Designing a nanobody against the C-terminal strands of CcmA

A site made of short strands and loops poses a mixed chemical problem. On the cell shape determination protein CcmA, from unclassified Pelagibacteraceae, this stretch intersperses isoleucine and leucine with serine, threonine and aspartate. A binder has to cover greasy side chains while compensating the neighbouring polar groups, backbone included, for any water it displaces.

The target sequence: MSIFGNKEKEQNSSEEKFTFPHASEDQVNQSTLAQDIQIHGSVEAKDYINFDGSITGTIKAKTVNLGRSSYVKGSVTADQITVEGEVDGDIQGKDVYIKSSAKIKGTIRYSNIDIQDGSIINADLTIS

The starting nanobody: QVQLQESGGGLVQPGGSLRLSCAASGSGISILLEGWYRQTPGNQRELVATINNKGRTGYADSLKGRFTISRENAENTVYLQMNSLKPEDTAIYYCKYLISGGTGRFYNYWGQGTQVTVSS

Predicted complex (target, then binder):
């Protein structure tokens, strides 16, 4: 009888239903936030964030790409950060890439940094 | 408009020392970051050391404190003191300045490179 009750676990069929290939595969997740998004709060992803909207708060992932339309007031933390948009606050990354269109105010903490010509920078640059 | 002149490279024996210098010519410039990079054949240019406009320094982890970056502000000159040199330090060394002419937009200026060769 408890076997029947445990059948509602559907595990008998459910565990075999977990045979769907690629359900939890090692597919890299990319989170894309288009330019019409406005966020007050935090955005965190495991792997990739492509952000082109406006946020007051924090962004955290393994890789963060801030597109040309992006505006961040707050902090960005990742292993790799690419900035094409505007940041007012703190950037912390291992590899930081500042593109020509970027406008940054605040602080940049990095292990490696690459800054393209023409970027607007009013920030304290510190190896960390 | 801005020109960089590197000097101080050459041939040295393992365990020896060299001091590289890089002078920037130009007036009315605002310097945000200065650095030294090096490049070996077949590899990308790698960061060696940086110094920012507040005098904070940073170094690539692989150098183990053997190199010291410093700056002479009156002469717009950055130095790299290299001690305890090893054959793997053999590379072309480039200085780089991140400079604004007062517009708030910053531009990279690279030196021509100076060869450092460490061999017995």
């Amino acid at each position: 009888m408890s076997i029947f009750g445990n059948k509602e676990k559907e595990q008998n069929s459910s565990e075999e239903k977990f045979t769907f290939p690629h359900a939890s595969e090692d597919q890299v997740n990319q989170s894309t936030l288009a330019q019409d998004i406005q966020i007050h709060g935090s955005v965190e992803a495991k792997d990739y964030i492509n952000f082109d909207g406006s946020i007051t708060g924090t962004i955290k992932a393994k890789t963060v790409n801030l597109g040309r339309s992006s505006y961040v007031k707050g902090s960005v933390t990742a292993d790799q950060i690419t900035v094409e948009g505007e940041v007012d606050g703190d950037i912390q990354g291992k590899d930081v890439y500042i593109k020509s269109s970027a406008k940054i105010k605040g602080t940049i903490r990095y292990s490696n940094i690459d800054i393209q010509d023409g970027s607007i920078i009013n920030a304290d640059l510190t190896i960390s | 408009q801005v020109q960089l002149q590197e000097s101080g490279g050459g041939l040295v024996q393992p365990g020896g020392s060299l001091r590289l210098s890089c002078a920037a010519s130009g007036s009315g410039i605002s310097i945000l970051l200065e650095g030294w990079y090096r490049q070996t054949p077949g590899n990308q240019r790698e960061l060696v050391a940086t110094i920012n406009n507040k005098g904070r320094t940073g170094y690539a982890d692989s150098l183990k404190g053997r190199f010291t970056i410093s700056r002479e502000n009156a002469e717009n000159t950055v130095y790299l003191q290299m001690n305890s040199l090893k054959p793997e330090d053999t590379a072309i060394y480039y200085c780089k300045y991140l400079i604004s002419g007062g517009t708030g937009r910053f531009y990279n200026y690279w030196g021509q490179g100076t060869q450092v060769t460490v061999s017995s």

All structures and binding effects described here were predicted by computation, and none was measured. Nanobody residues are numbered sequentially, without an antibody numbering scheme. Each candidate carried one substitution in the nanobody and was compared with the parent, meaning the best design up to that point.

The first candidate was R105->S in CDR3, and predicted affinity fell sharply. The arginine had hydrogen bonded to the backbone of target G118 and rested against G118 and I120. With serine, no reliable binding pose emerged. Such a short side chain probably could not replace the reach and packing surface of arginine.

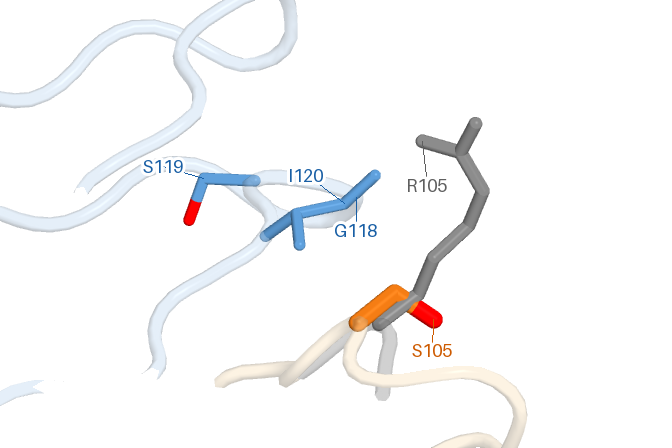
R105->S beside target G118, S119 and I120, with the old side chain in gray, the new one in orange and target residues in blue. The close-ups each come from a single predicted structure, whose polar contacts are dashed; a bond that most other predictions lack is treated as absent in the text.

R56->T, in CDR2, left predicted affinity essentially unchanged. Arginine had formed a salt bridge with target D124 and a hydrogen bond to T126, whereas threonine only grazed T126. Binder T50 meanwhile gained packing against target I127. Either the salt bridge was worth little, as is common for charge pairs near solvent, or the new packing offset its loss. The parent kept R56.

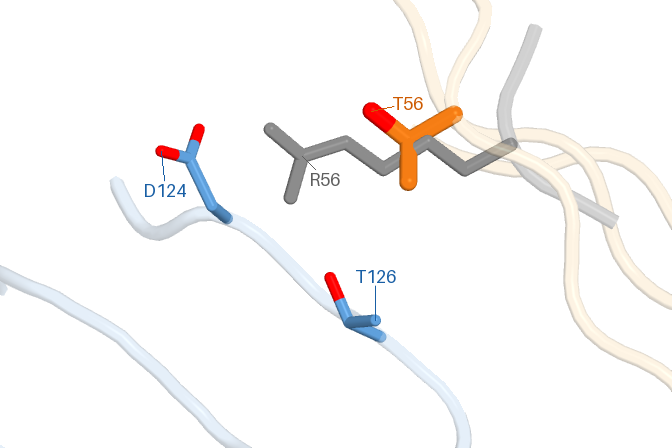
R56->T with target D124 and T126.

With G104->W in CDR3, predicted affinity dropped steeply. Glycine had made only glancing contact with target S119, I120 and I121, and the tryptophan candidate could not be placed with confidence. There may have been no room for an indole, or the loop may have needed a backbone conformation that glycine adopts most easily.

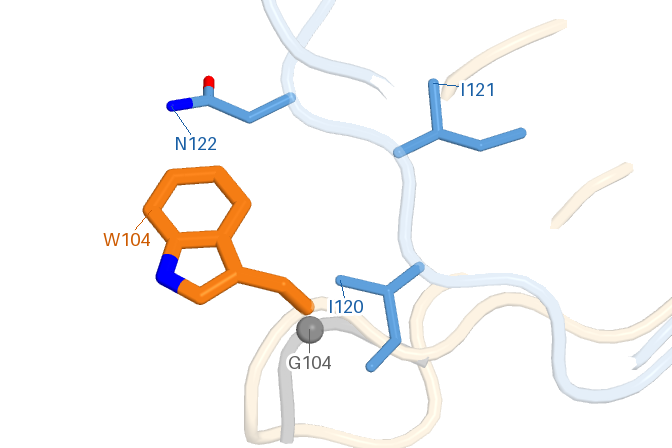
G104->W near target I120, I121 and N122.

R105->H brought a large fall in predicted affinity. Like serine, histidine gave no dependable model of the complex to set against arginine's contacts with target G118 and I120. It can donate a hydrogen bond, but its shorter, stiffer and mostly neutral side chain was apparently a poor stand-in.

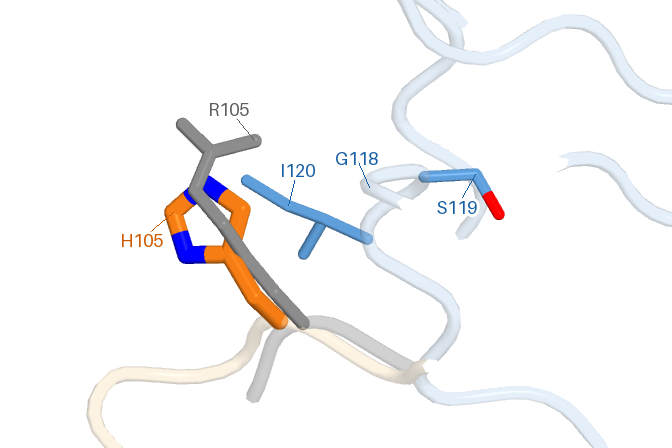
R105->H alongside target G118, S119 and I120.

Predicted affinity fell a long way with G104->F. Where glycine had lightly brushed target S119 through I121, phenylalanine left the binding pose uncertain, as tryptophan had. The nearby isoleucines evidently did not make this a useful place for an aromatic ring, though these candidates could not distinguish crowding from a change in loop shape.

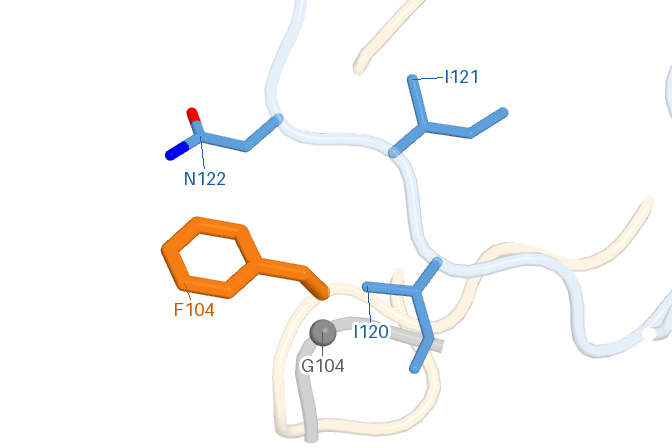
G104->F near target I120, I121 and N122.

The CDR3 substitution F106->D lowered predicted affinity severely. Phenylalanine had packed against target I121 while its backbone hydrogen bonded to the backbone of G118 and S119. Aspartate preserved that pairing and added a hydrogen bond to the I121 backbone, and binder T50 gained one to target Y110. However, the packing on I121 disappeared, binder L32 lost contact with I121 and L125, and binder Y107 came away from G118. A charge beside this hydrophobic patch likely cost more than the extra hydrogen bonds returned.

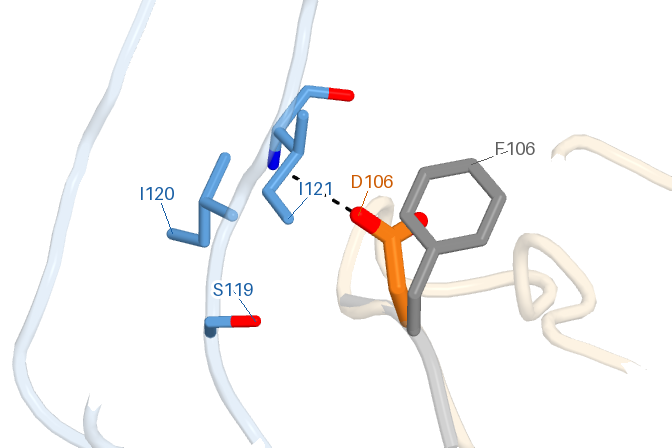
F106->D against target S119, I120 and I121.

Next door, Y107->F made no appreciable difference to predicted affinity. Phenylalanine lay against target D117 and G118 just as tyrosine had, and binder R56 picked up packing on target T126. The tyrosine hydroxyl therefore seemed dispensable. With no clear gain, the parent retained Y107.

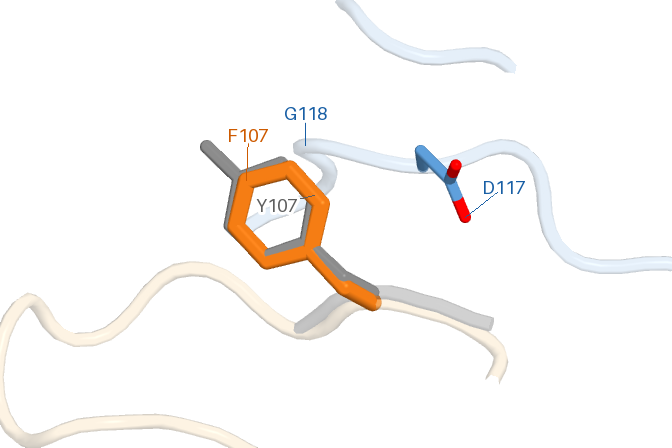
Y107->F over target D117 and G118.

For N108->D, also in CDR3, the fall in predicted affinity was large. Asparagine had hydrogen bonded to the backbone of target I115 and engaged D117 through both side chain and backbone. The aspartate candidate had no trustworthy pose. Although nearly identical in shape, aspartate lacks the amide's hydrogen bond donor and would bring a negative charge up to D117, either of which could explain the result.

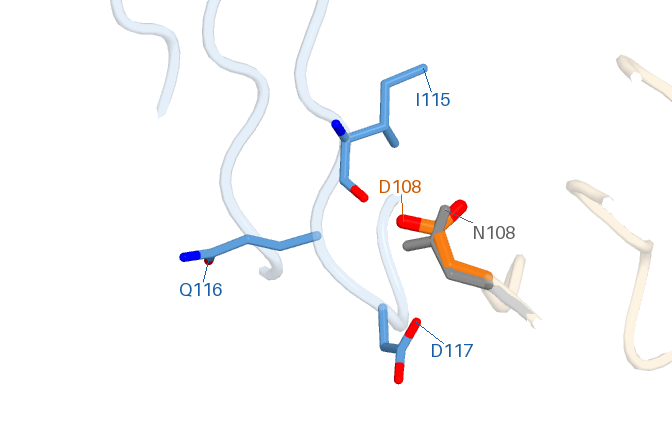
N108->D, superimposed on the parent's pose, with target I115, Q116 and D117.

N52->I in CDR2 sent predicted affinity sharply down. The asparagine had made a hydrogen bond to the backbone of target L125, and with isoleucine the complex was no longer modelled convincingly. A branched hydrocarbon can cover a backbone polar group but cannot satisfy it, which probably outweighed any benefit of being near a leucine.

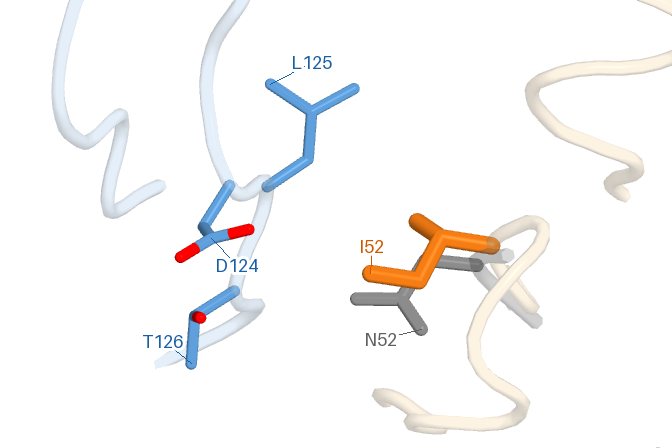
N52->I next to target D124, L125 and T126.

Y107->E produced a steep fall in predicted affinity. Tyrosine's contacts with target D117 and G118 gave way to an unresolved pose. Glutamate both removed the flat ring and introduced a carboxylate near D117, so lost packing and charge repulsion were each plausible causes.

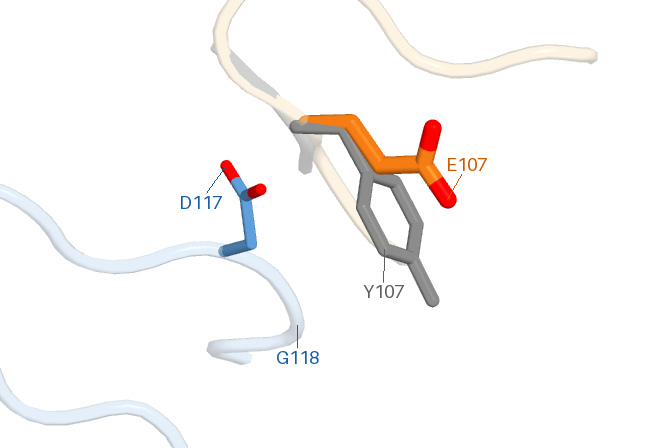
Y107->E, overlaid on the parent's pose, with target D117 and G118.

Predicted affinity fell with Y107->M, though less drastically. Methionine still packed on target D117 but lacked tyrosine's contact with G118. Taken with the phenylalanine and glutamate results, this suggested that a broad aromatic face suited the target loop best, with a flexible neutral chain only a partial replacement.

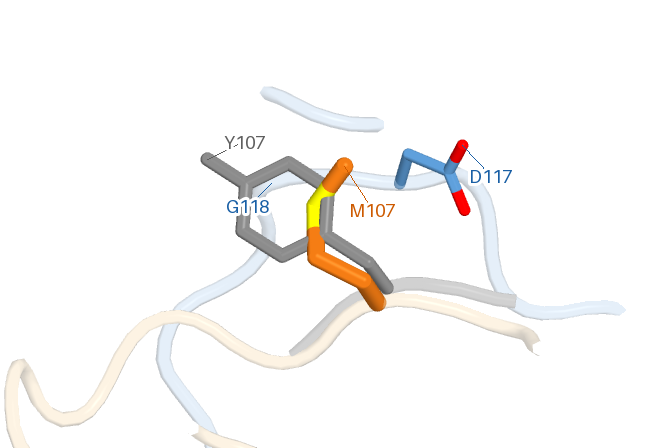
Y107->M over target D117 and G118.

In CDR1, L33->N cut predicted affinity heavily. Leucine had only just reached target Y110 and L125, yet the asparagine candidate found no well-defined pose. Such faint contacts hardly explained so large an effect. Leucine may have supported the nanobody's own loops or helped exclude water from the hydrophobic surface.

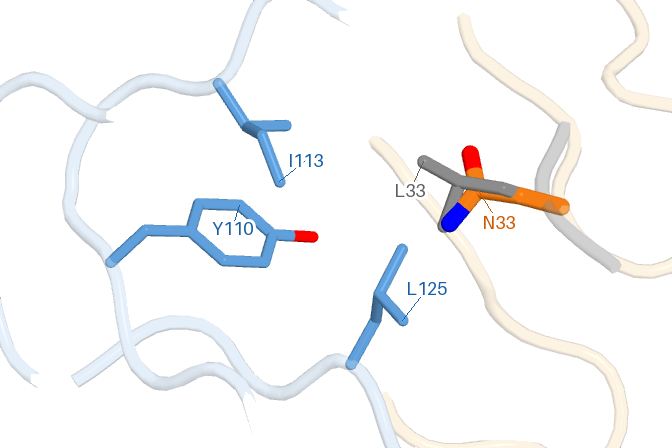
L33->N, placed on the parent's pose, with target Y110, I113 and L125.

With F106->T, predicted affinity rose. Threonine kept the backbone pairing with target G118 and S119 and added a hydrogen bond to the S119 backbone, while giving up phenylalanine's packing on I121. Binder T50 gained packing on target I127, but binder L32, R105 and Y107 lost contact with L125, I120 and G118, respectively. Unlike aspartate, threonine offered a polar group without a charge, and L32 stayed against I121. Its beta-branched side chain also favors an extended backbone, which may have helped the pairing. This candidate became the parent.

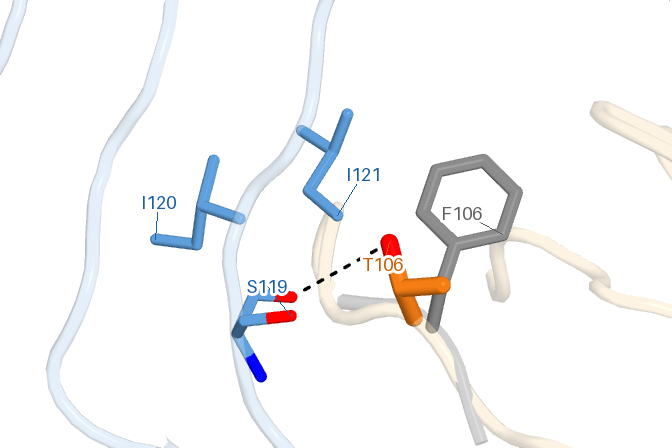
F106->T against target S119, I120 and I121.

On that new parent, T50->F in CDR2 caused predicted affinity to fall. Threonine had been hydrogen bonding to target Y110 as well as packing on I127. Phenylalanine spread across L125, T126 and I127 but lost the hydrogen bond, while binder T106 gained a further hydrogen bond to S119 and packing on I121. The broader contact apparently did not make up for losing a small polar partner for Y110.

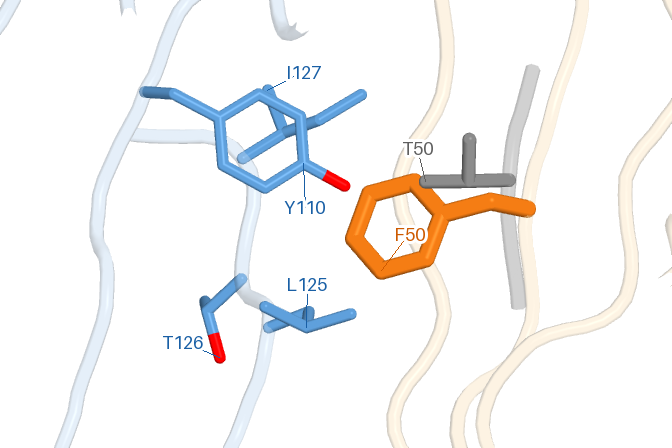
T50->F among target Y110, L125, T126 and I127.

L98->F in CDR3 reduced predicted affinity by a wide margin. Both leucine and phenylalanine packed on target I115, and binder R105 even regained contact with I120, so the contacts did not account for the fall. One possibility is that the larger, rigid ring fitted poorly in a space suited to leucine.

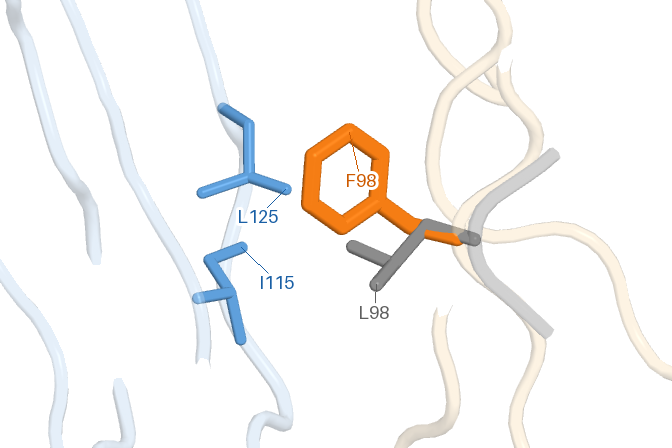
L98->F with target I115 and L125.

Predicted affinity held about level after K54->Y in CDR2. In the parent, lysine both leaned on target D124 and formed a salt bridge with it. Tyrosine kept only the packing, but binder N52 gained a hydrogen bond to D124 and R105 touched target I120 again. As at position 56, a charge pair with D124 appeared replaceable. K54 stayed in the parent.

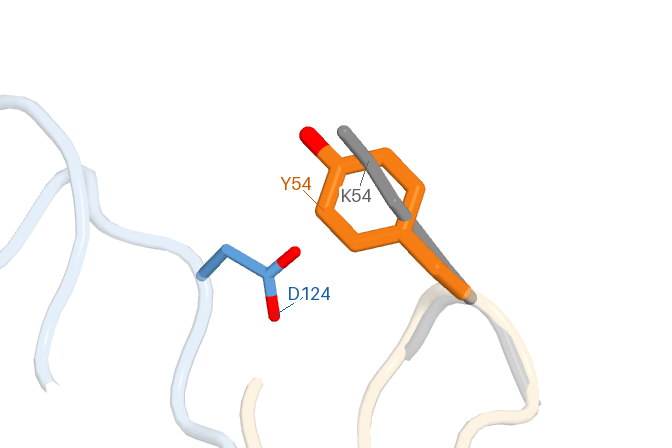
K54->Y beside target D124.

R105->T led to a clear fall in predicted affinity. Threonine maintained the packing on target G118 but lost arginine's hydrogen bond to its backbone, and binder T106 gained a hydrogen bond to S119 and packing on I121. The penalty was milder than for serine or histidine, although those had been tested on a different parent. All were consistent with a need for arginine's long reach to the target backbone.

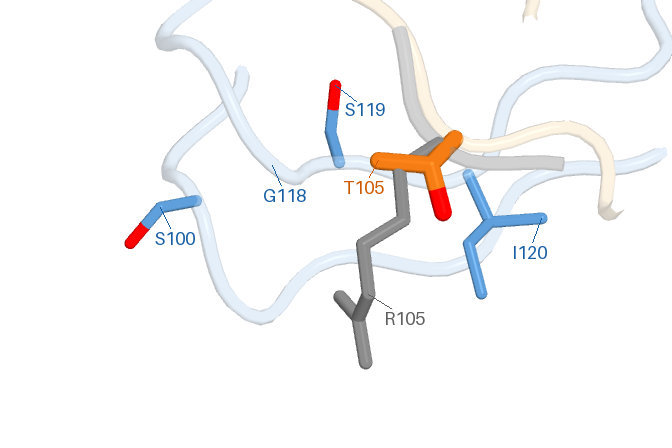
R105->T with target S100, G118, S119 and I120.

Y59->V, at the end of CDR2, raised predicted affinity. Tyrosine and valine each merely skimmed target I127, so the contact changes lay elsewhere: binder L47 gained packing on target Y110, and T106 gained a hydrogen bond to S119 and packing on I121. Removing the bulky ring may have let the nanobody settle more closely. The same T106 contacts had appeared in candidates with lower predicted affinity, so they were unlikely to be the whole explanation. The substitution was kept.

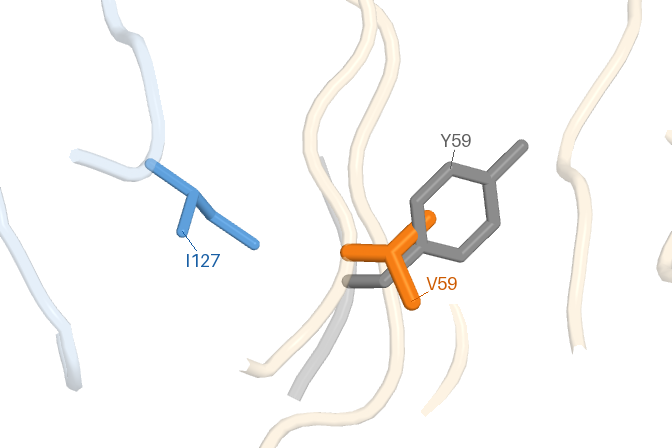
Y59->V near target I127.

The best design overall carried Y59->V/F106->T. Its predicted affinity was far above that of the starting nanobody, and its interface was modelled with confidence.

The final sequence: QVQLQESGGGLVQPGGSLRLSCAASGSGISILLEGWYRQTPGNQRELVATINNKGRTGVADSLKGRFTISRENAENTVYLQMNSLKPEDTAIYYCKYLISGGTGRTYNYWGQGTQVTVSS

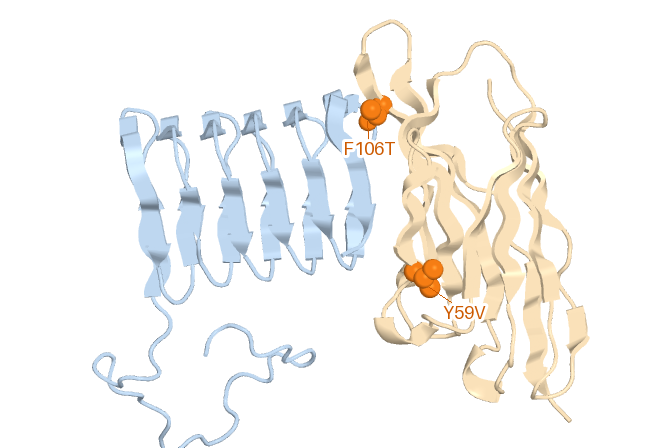
The whole final complex, with the target in pale blue, the nanobody in pale orange and the side chains changed by Y59->V/F106->T as orange spheres.

For this target, the predictions favored a binder that satisfied exposed backbone with well-placed polar groups. In CDR3, that meant arginine at 105 reaching target G118, a small neutral threonine at 106 pairing with G118 and S119, and asparagine at 108 engaging I115 and D117, with an aromatic ring at 107 lying on D117. In CDR2, it meant asparagine at 52 for the L125 backbone, while threonine at 50 supplied a partner for the target's Y110. Framework Y37 also bonded to the backbone of target I113 in the final model, though it was never varied.

Around these polar contacts, the models favored moderately sized aliphatic side chains: binder L98 on target I115, L33 on L125, and the untested L32 on I121 and L47 on Y110 and I127, with valine preferred to tyrosine at 59. The salt bridges to target D124 from binder positions 54 and 56 seemed individually negotiable. The changes to avoid, according to the predictions, were acidic residues at 106 through 108, aromatic bulk at 50, 98 or in place of G104, shorter replacements for R105, a hydrocarbon at 52 and a polar amide at 33.